The target was a zinc finger DksA/TraR C4-type domain-containing protein from Actinomycetes.

Target sequence: MRTGRAEVMPGMSDSSDDAAFSSAEREAIRERLAAERAETSARIAALNREFEAIVASHALVAVDDEHDPEGSSTAFERAHTAALLTQARDHLIALDEALERLDRGGYGRCAVCGEPIPAERLEARPTATTCVRCATAHPR

Starting minibinder sequence: MSEETRKAVEVYESKEELKEDLKELVEYIEKNGLESVSEEQQPIYPLFKKSYAELEEALKREQ

Modelled complex:
């Protein structure tokens, strides 16, 4: 009975959704998500430093002159930097959630309709949770 | 207040400072037009207006 054809497939994985990615593909995706996470963390740190630098610069200008030649520009830069910071923090959360889905199963499935997310969409947006159709119906 | 405004307040650590910045920004754009700011910044302006209105209401209620 030993002609070597009795390979048992592990068919009791209840979450077959991730069966669409090989172990090598999943590891490549994990490495990409981790790299993007590191980049996003560095961006958050840089934006925090930028926000603090704008505040410090504004204080120096205010001492300098009652007419504020950069008042509107400084306020705009502070508010814009704060908005970028919140967006970067939201992206970091999305990256962490994508890593969790990769580990637990469900990565690459549309959260709305359950269909696989197209590979091209995941290449462009690795944290995507919806297919293109559902994304246009529920903007993110 | 919306979640977005709350997050911005956390960055500023002051509702008053954020409101004053947003007031200056809104007044500048109303005077000079939306194209007076960079194309990168233009899509964020509606969010700034919304946050300004929310902060105005929140601070009025606290007084």
């Amino acid at each position: 009975m030993r002609t070597g054809r009795a390979e048992v497939m592990p068919g009791m994985s209840d979450s077959s959704d991730d069966a669409a990615f090989s172990s090598a593909e999943r590891e490549a995706i994990r490495e990409r998500l981790a790299a993007e996470r590191a980049e996003t963390s560095a961006r958050i740190a840089a934006l925090n430093r930028e926000f603090e630098a704008i505040v410090a610069s504004h204080a120096l200008v205010a001492v300098d002159d009652e007419h504020d030649p950069e008042g509107s520009s400084t306020a705009f830069e502070r508010a814009h930097t704060a908005a970028l910071l919140t967006q970067a923090r939201d992206h970091l959360i999305a990256l962490d959630e994508a890593l969790e889905r990769l580990d637990r199963g469900g990565y690459g499935r549309c959260a709305v309709c359950g269909e696989p997310i197209p590979a091209e969409r995941l290449e462009a947006r690795p944290t995507a949770t919806t297919c293109v159709r559902c994304a246009t119906a529920h903007p993110r | 207040m919306s979640e977005e405004t709350r997050k911005a307040v956390e960055v500023y650590e002051s509702k008053e400072e954020l409101k004053e910045d947003l007031k200056e920004l809104v007044e500048y754009i109303e005077k000079n037009g939306l194209e007076s700011v960079s194309e990168e910044q233009q899509p964020i302006y509606p969010l700034f207006k919304k946050s300004y209105a929310e902060l105005e209401e929140a601070l009025k209620r606290e007084q």

All structures and outcomes described here were predicted computationally rather than measured, and real binding may differ.

The first round tested Y12K in the binder's first helix, where the tyrosine lay against target F51, R78, A79 and A82 and hydrogen-bonded to the backbone of A79. Introducing the swap brought a decline in predicted binding. The variant could not be placed on the target with confidence, but a flexible, charged lysine was probably a poor substitute for a ring on this largely nonpolar patch. The starting design remained the parent sequence, meaning the best design so far and the basis for the next swap.

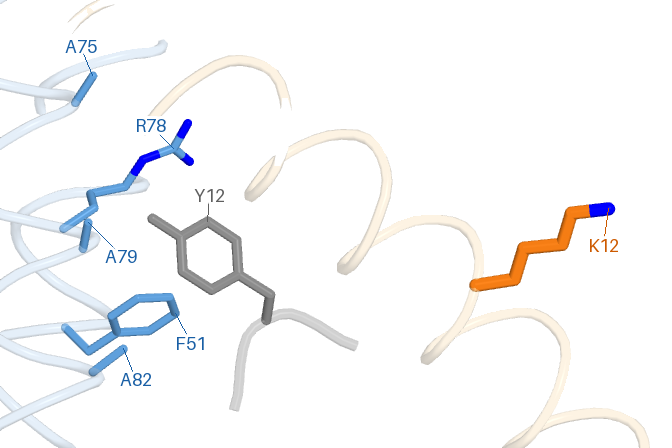
Y12K is overlaid on the parent pose beside target F51, R78, A79 and A82, with the old side chain gray, the new one orange and target residues blue. Here and below, any dashes link polar atoms that lie close in one sampled model; the description keeps to bonds found in a majority of the models.

Y12E replaced the same tyrosine, and its contacts around target F51 and A79, with an acidic residue. For this binder, the modelled association was disfavored relative to the parent sequence, and no reliable arrangement emerged. Since both charges fared poorly, loss of the ring and its hydroxyl seemed a likelier cause than the sign of the charge.

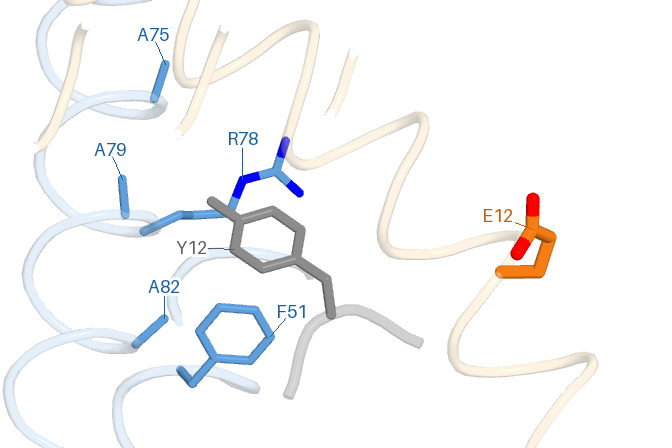
Y12E is overlaid on the parent pose beside target F51, R78, A79 and A82.

In the binder's third helix, Q41L removed a glutamine that touched target F76 and H80 and hydrogen-bonded to the histidine. With this swap, the complex was expected to form less readily, and the glutamine was kept. The leucine's contacts were uncertain, although its side chain cannot form hydrogen bonds, which suggested that the position needed a polar group.

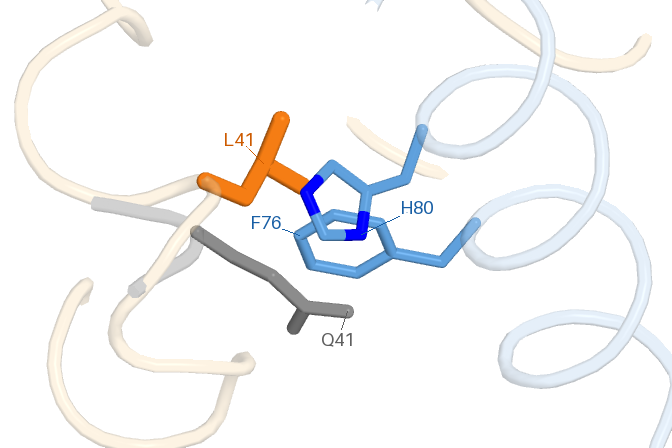
Q41L is superimposed on the parent pose near target F76 and H80.

One turn along that helix, I44Y replaced an isoleucine that only grazed target H80 and A83. Put simply, the swap was predicted to make the binder stick far more tightly. The tyrosine rested against target H80, A83 and Q87 and formed a hydrogen bond to Q87. The larger ring apparently spanned a gap left by isoleucine while bringing its hydroxyl to a polar partner. I44Y was carried into the parent sequence.

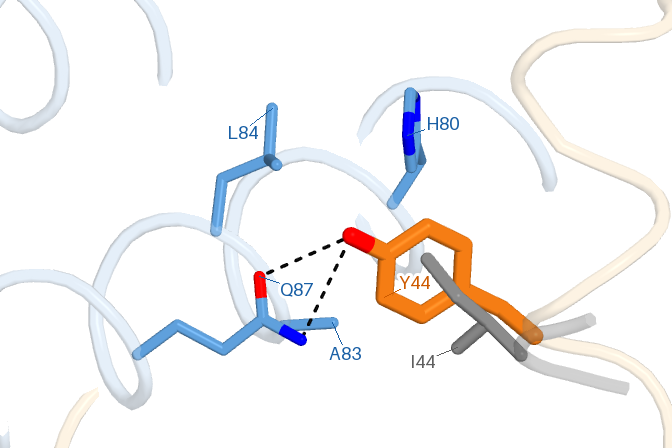
I44Y is shown with target H80, A83, L84 and Q87.

The next round considered F48K, also in the third helix, where the phenylalanine sat against target A79. In the predictions, this swap worsened binding severely and left no trustworthy picture of the complex. An alanine offers a nonpolar surface and nothing to balance a charge, so burying lysine there was probably costly.

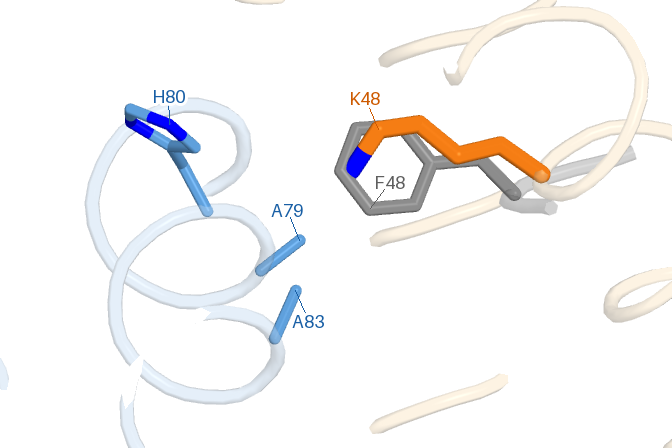
F48K is overlaid on the parent pose near target A79, H80 and A83.

Y12W enlarged the first-helix ring that, in the current parent sequence, contacted target F51, R78 and A82 and hydrogen-bonded to the A79 backbone. The swap was computed to be highly unfavorable for binding, and the variant had no dependable placement. Aromatic character alone thus appeared insufficient. Tryptophan is bulkier and lacks the hydroxyl, and together with the lysine and glutamate results this pointed to a specific fit for tyrosine.

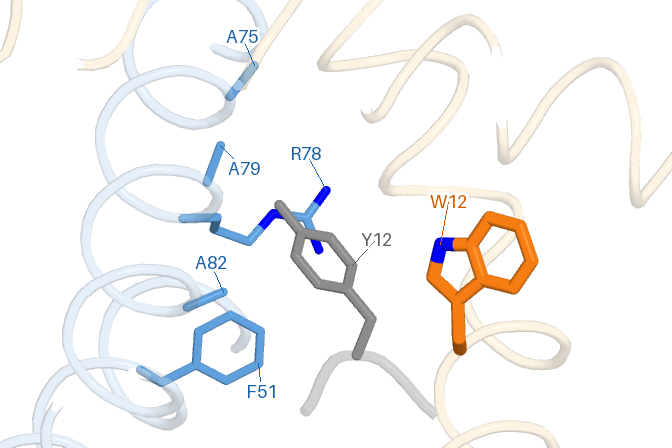
Y12W is superimposed on the parent pose beside target F51, R78, A79 and A82.

Q41R revisited the binder glutamine lying against target F76 and H80. Introducing arginine gave an improvement in predicted binding, and the swap joined I44Y in the parent sequence. Arginine touched the same target residues, so the contacts did not explain the gain. Unlike leucine, it combines a long aliphatic stem with a polar tip, and its charge may have suited the nearby target E77.

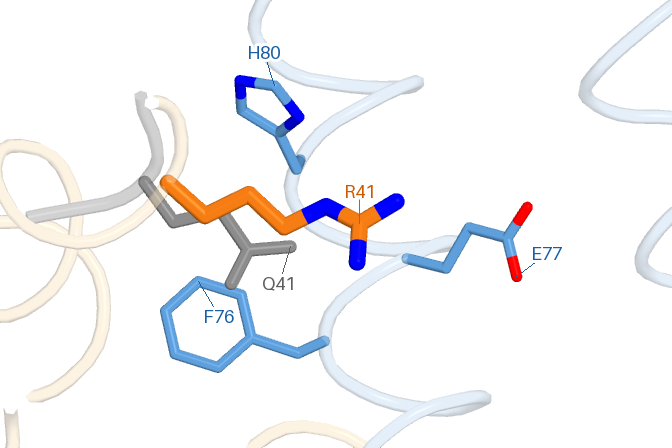
Q41R is shown with target F76, E77 and H80.

In the binder's second helix, I29M changed an isoleucine that leaned on target F76. For the binder carrying it, the predicted association was strongly disfavored relative to the parent sequence. Its docking was too uncertain to assign contacts, but a long, flexible methionine may have supported the target ring less well than a compact, branched residue.

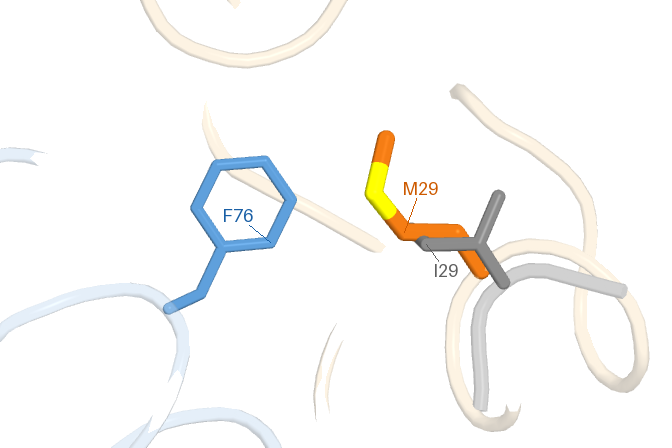
I29M is overlaid on the parent pose next to target F76.

L25W/F48V altered both the second-helix leucine touching target F76 and the third-helix phenylalanine that now touched target F76 and A79. With both swaps, the complex was expected to form less readily, and neither was retained. Binder W25 contacted target F76 and A79 and hydrogen-bonded to the A75 backbone, whereas binder V48 made no consistent contact. Elsewhere, binder E17 gained a salt bridge to target R78, and binder E24 a hydrogen bond to target S73. Binder Y28 moved from target S72 to F76, with which binder I29 lost contact. The additions may have failed to compensate for the missing ring at position 48, although the effects of the two swaps could not be separated.

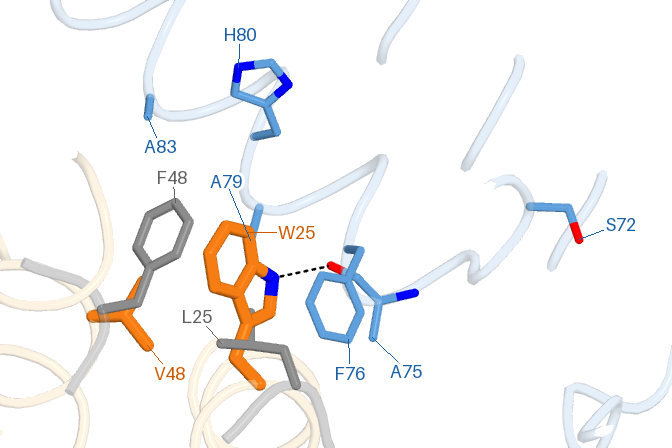
L25W/F48V is shown with target S72, A75, F76, A79, H80 and A83.

V37R/E40D replaced a binder loop valine resting on target F76 and a third-helix glutamate lying against target H80. In short, the pair was predicted to make the binder stick much less tightly, and no convincing complex was obtained. Arginine may have crowded a nonpolar contact, or the shorter aspartate may have failed to reach the histidine, but neither was tested alone.

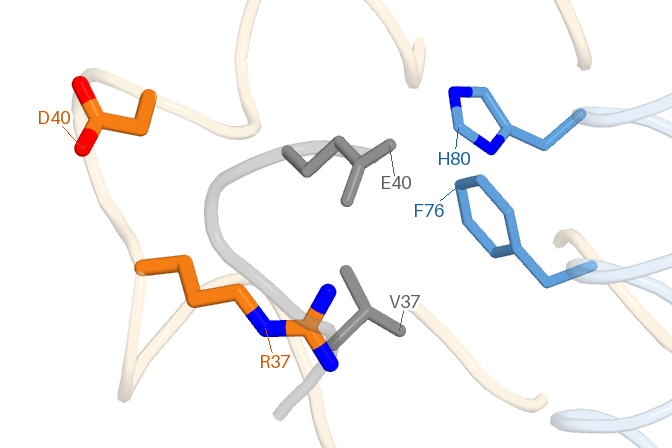
V37R/E40D is superimposed on the parent pose near target F76 and H80.

Y28H/F48G was considered next. Binder Y28, in the second helix, touched target E70 and S72, while binder F48 covered target F76 and A79. Together the swaps greatly worsened modelled binding and left the binder's position unresolved. Glycine removes the side chain altogether and tends to destabilize helices, which offered a plausible explanation, though the histidine could also have contributed.

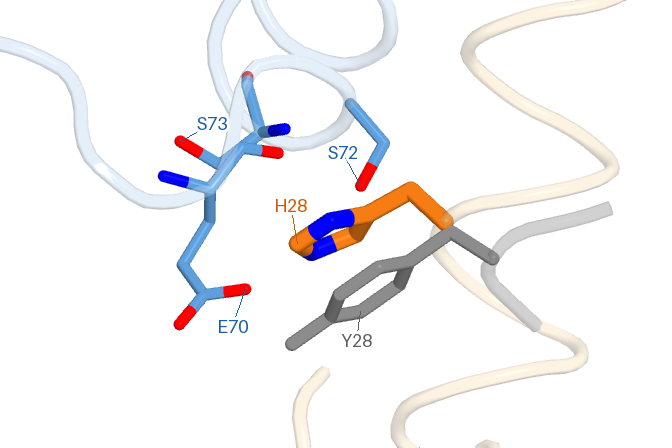
The Y28H swap is overlaid on the parent pose beside target E70, S72 and S73.

D21L/E24Q removed two negative charges from the second helix. Binder D21 touched target A75 and formed a salt bridge with R78, while binder E24 touched target G71 and A75 and hydrogen-bonded to the S72 backbone. The combination was predicted to be very unfavorable for binding, and its contacts could not be assigned reliably. Loss of the salt bridge was a reasonable suspect, but this round did not isolate it.

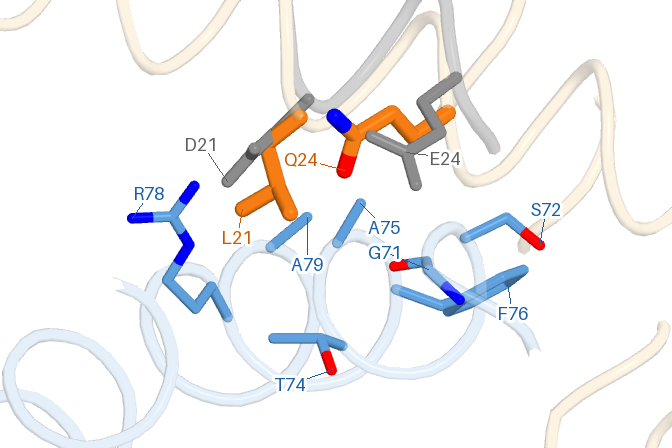
D21L/E24Q is superimposed on the parent pose near target G71, S72, A75 and R78.

In the first helix, V11M lengthened a binder side chain nestled among target F51, A82 and L85. Introducing methionine produced a decline in computed binding, so valine stayed. The methionine met the same partners, and binder E17, Y28 and Y44 gained contacts with target R78, F76 and Q87, respectively. These contacts did not account for the decline; the compact valine may simply have fitted the patch better.

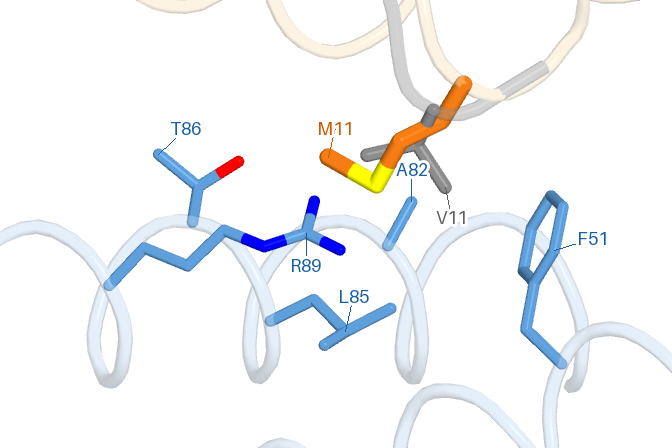
V11M is shown with target F51, A82, L85, T86 and R89.

F48L exchanged the binder ring on target F76 and A79 for a smaller hydrophobic group. For this variant, the modelled association was heavily disfavored relative to the parent sequence. Leucine still reached both residues, and binder Y44 gained packing against target Q87, so the contacts gave no explanation. As every replacement of binder F48 had accompanied a decline, the size or flat face of the ring probably mattered beyond its hydrophobicity.

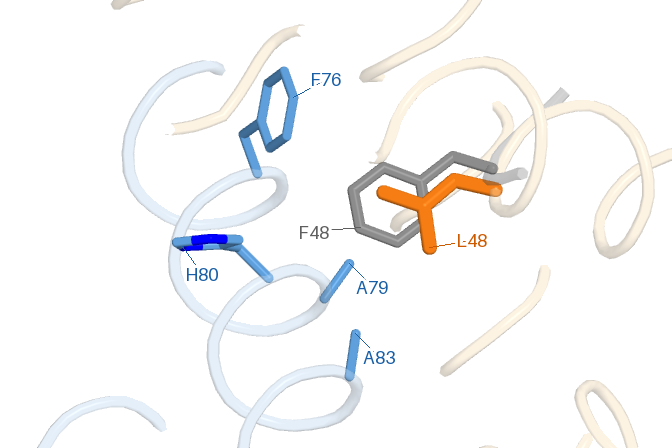
F48L is shown with target F76, A79, H80 and A83.

D21E added one methylene to the binder aspartate that touched target A75 and paired with R78. After this swap, the complex was expected to form far less readily. The binder shifted on the target, its E21 found no lasting partner, and its E24 lost contact with target A75. Because the charge was unchanged, the short reach of aspartate appeared important, consistent with the earlier D21L/E24Q result.

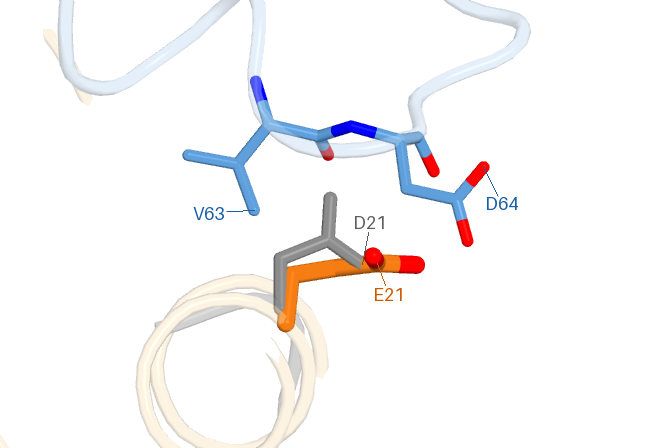
D21E is shown near target V63 and D64, with the parent binder laid onto the variant's pose.

A8L/L25A enlarged a first-helix alanine that only brushed target T86 and shortened the second-helix leucine on target F76. Put simply, the pair was predicted to make the binder stick more tightly, and both swaps entered the parent sequence. Binder L8 settled against target A82 and A83, binder A25 still touched target F76, and binder R41 gained a salt bridge with target E77. Leucine plausibly covered nonpolar surface on the target helix while alanine eased crowding, but neither swap could be credited individually.

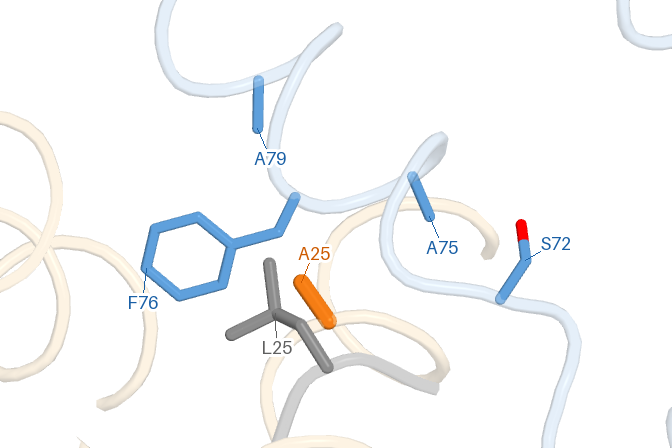
The L25A swap is shown with target S72, A75, F76 and A79.

The following round considered R41Q, reverting the binder arginine that now contacted target F76, E77 and H80 and formed the salt bridge to E77. The swap left predicted binding about the same, and arginine was retained. Glutamine still lay against target F76 and H80 and made a hydrogen bond to E77. In this background a long polar side chain seemed sufficient, so arginine's earlier advantage may have depended on the surrounding sequence.

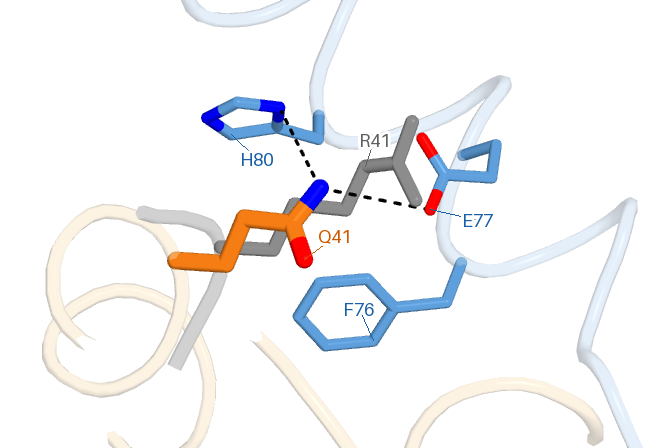
R41Q is shown with target F76, E77 and H80.

I29V trimmed the second-helix isoleucine adjoining target F76. The swap was essentially neutral for modelled binding and was not adopted. Valine preserved the contact, and the contrast with methionine suggested that branching close to the backbone, shared by valine and isoleucine, suited this position.

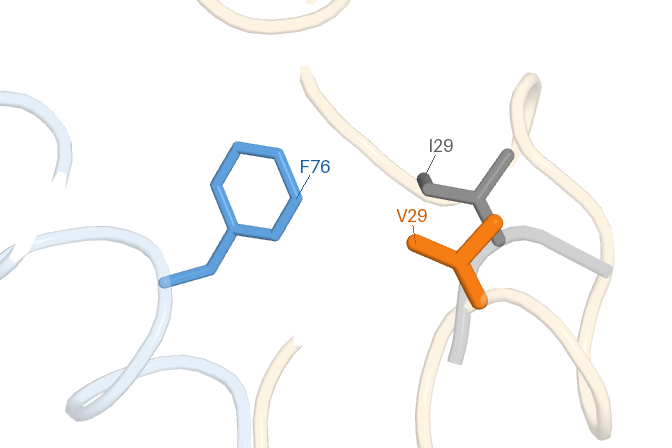
I29V is shown next to target F76.

E24S shortened the second-helix glutamate that lay against target A75. Introducing serine produced no appreciable shift in predicted binding, and the parent sequence stood. The serine only skimmed target S57, S72 and A75, which implied that the glutamate's contact contributed little in this background.

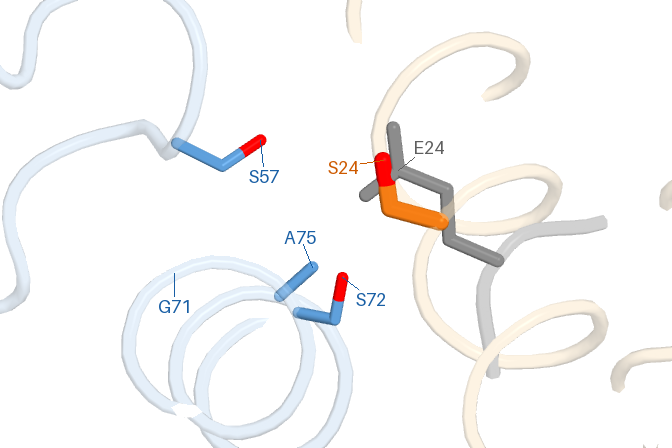
E24S is shown with target S57, G71, S72 and A75.

The best design overall carried A8L/L25A/Q41R/I44Y. It was predicted to bind far better than the starting design, and its interface was modelled with confidence.

Final sequence: MSEETRKLVEVYESKEELKEDLKEAVEYIEKNGLESVSEERQPYYPLFKKSYAELEEALKREQ

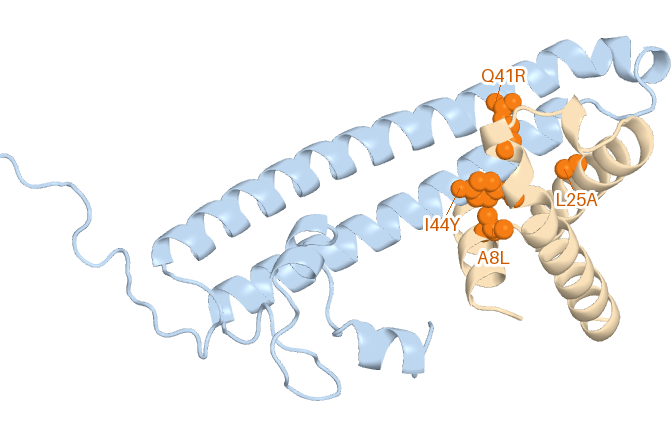
The final complex is shown with the target pale blue, the binder pale orange and the side chains of A8L/L25A/Q41R/I44Y as orange spheres.

Taken together, the predictions favored a binder that covered the target's helical surface from A75 to D90 with closely fitted nonpolar groups, flanked by polar partners. Aromatic binder residues were central: tyrosine at position 12 against target F51 and A82, with a hydrogen bond to the A79 backbone; phenylalanine at 48 over target F76 and A79; and tyrosine at 44, the source of the largest predicted gain, reaching target H80, A83 and Q87. Compact, branched residues suited binder position 11, where valine met target F51, A82 and L85, and position 29, where isoleucine or valine met target F76. Binder L8 and A25 were favored as a pair.

Among the binder's polar positions, the predictions favored aspartate at 21, opposite target R78, and a long polar residue at 41, beside target E77 and H80, where arginine matched or exceeded glutamine. Position 24 tolerated serine. They disfavored charged replacements at 12 and 48, leucine at 41, methionine at 11 or 29, and the V37R/E40D pair. Even the seemingly conservative Y12W, F48L and D21E carried large predicted penalties, so at those positions the predictions favored preserving a side chain's exact shape as well as its chemical class.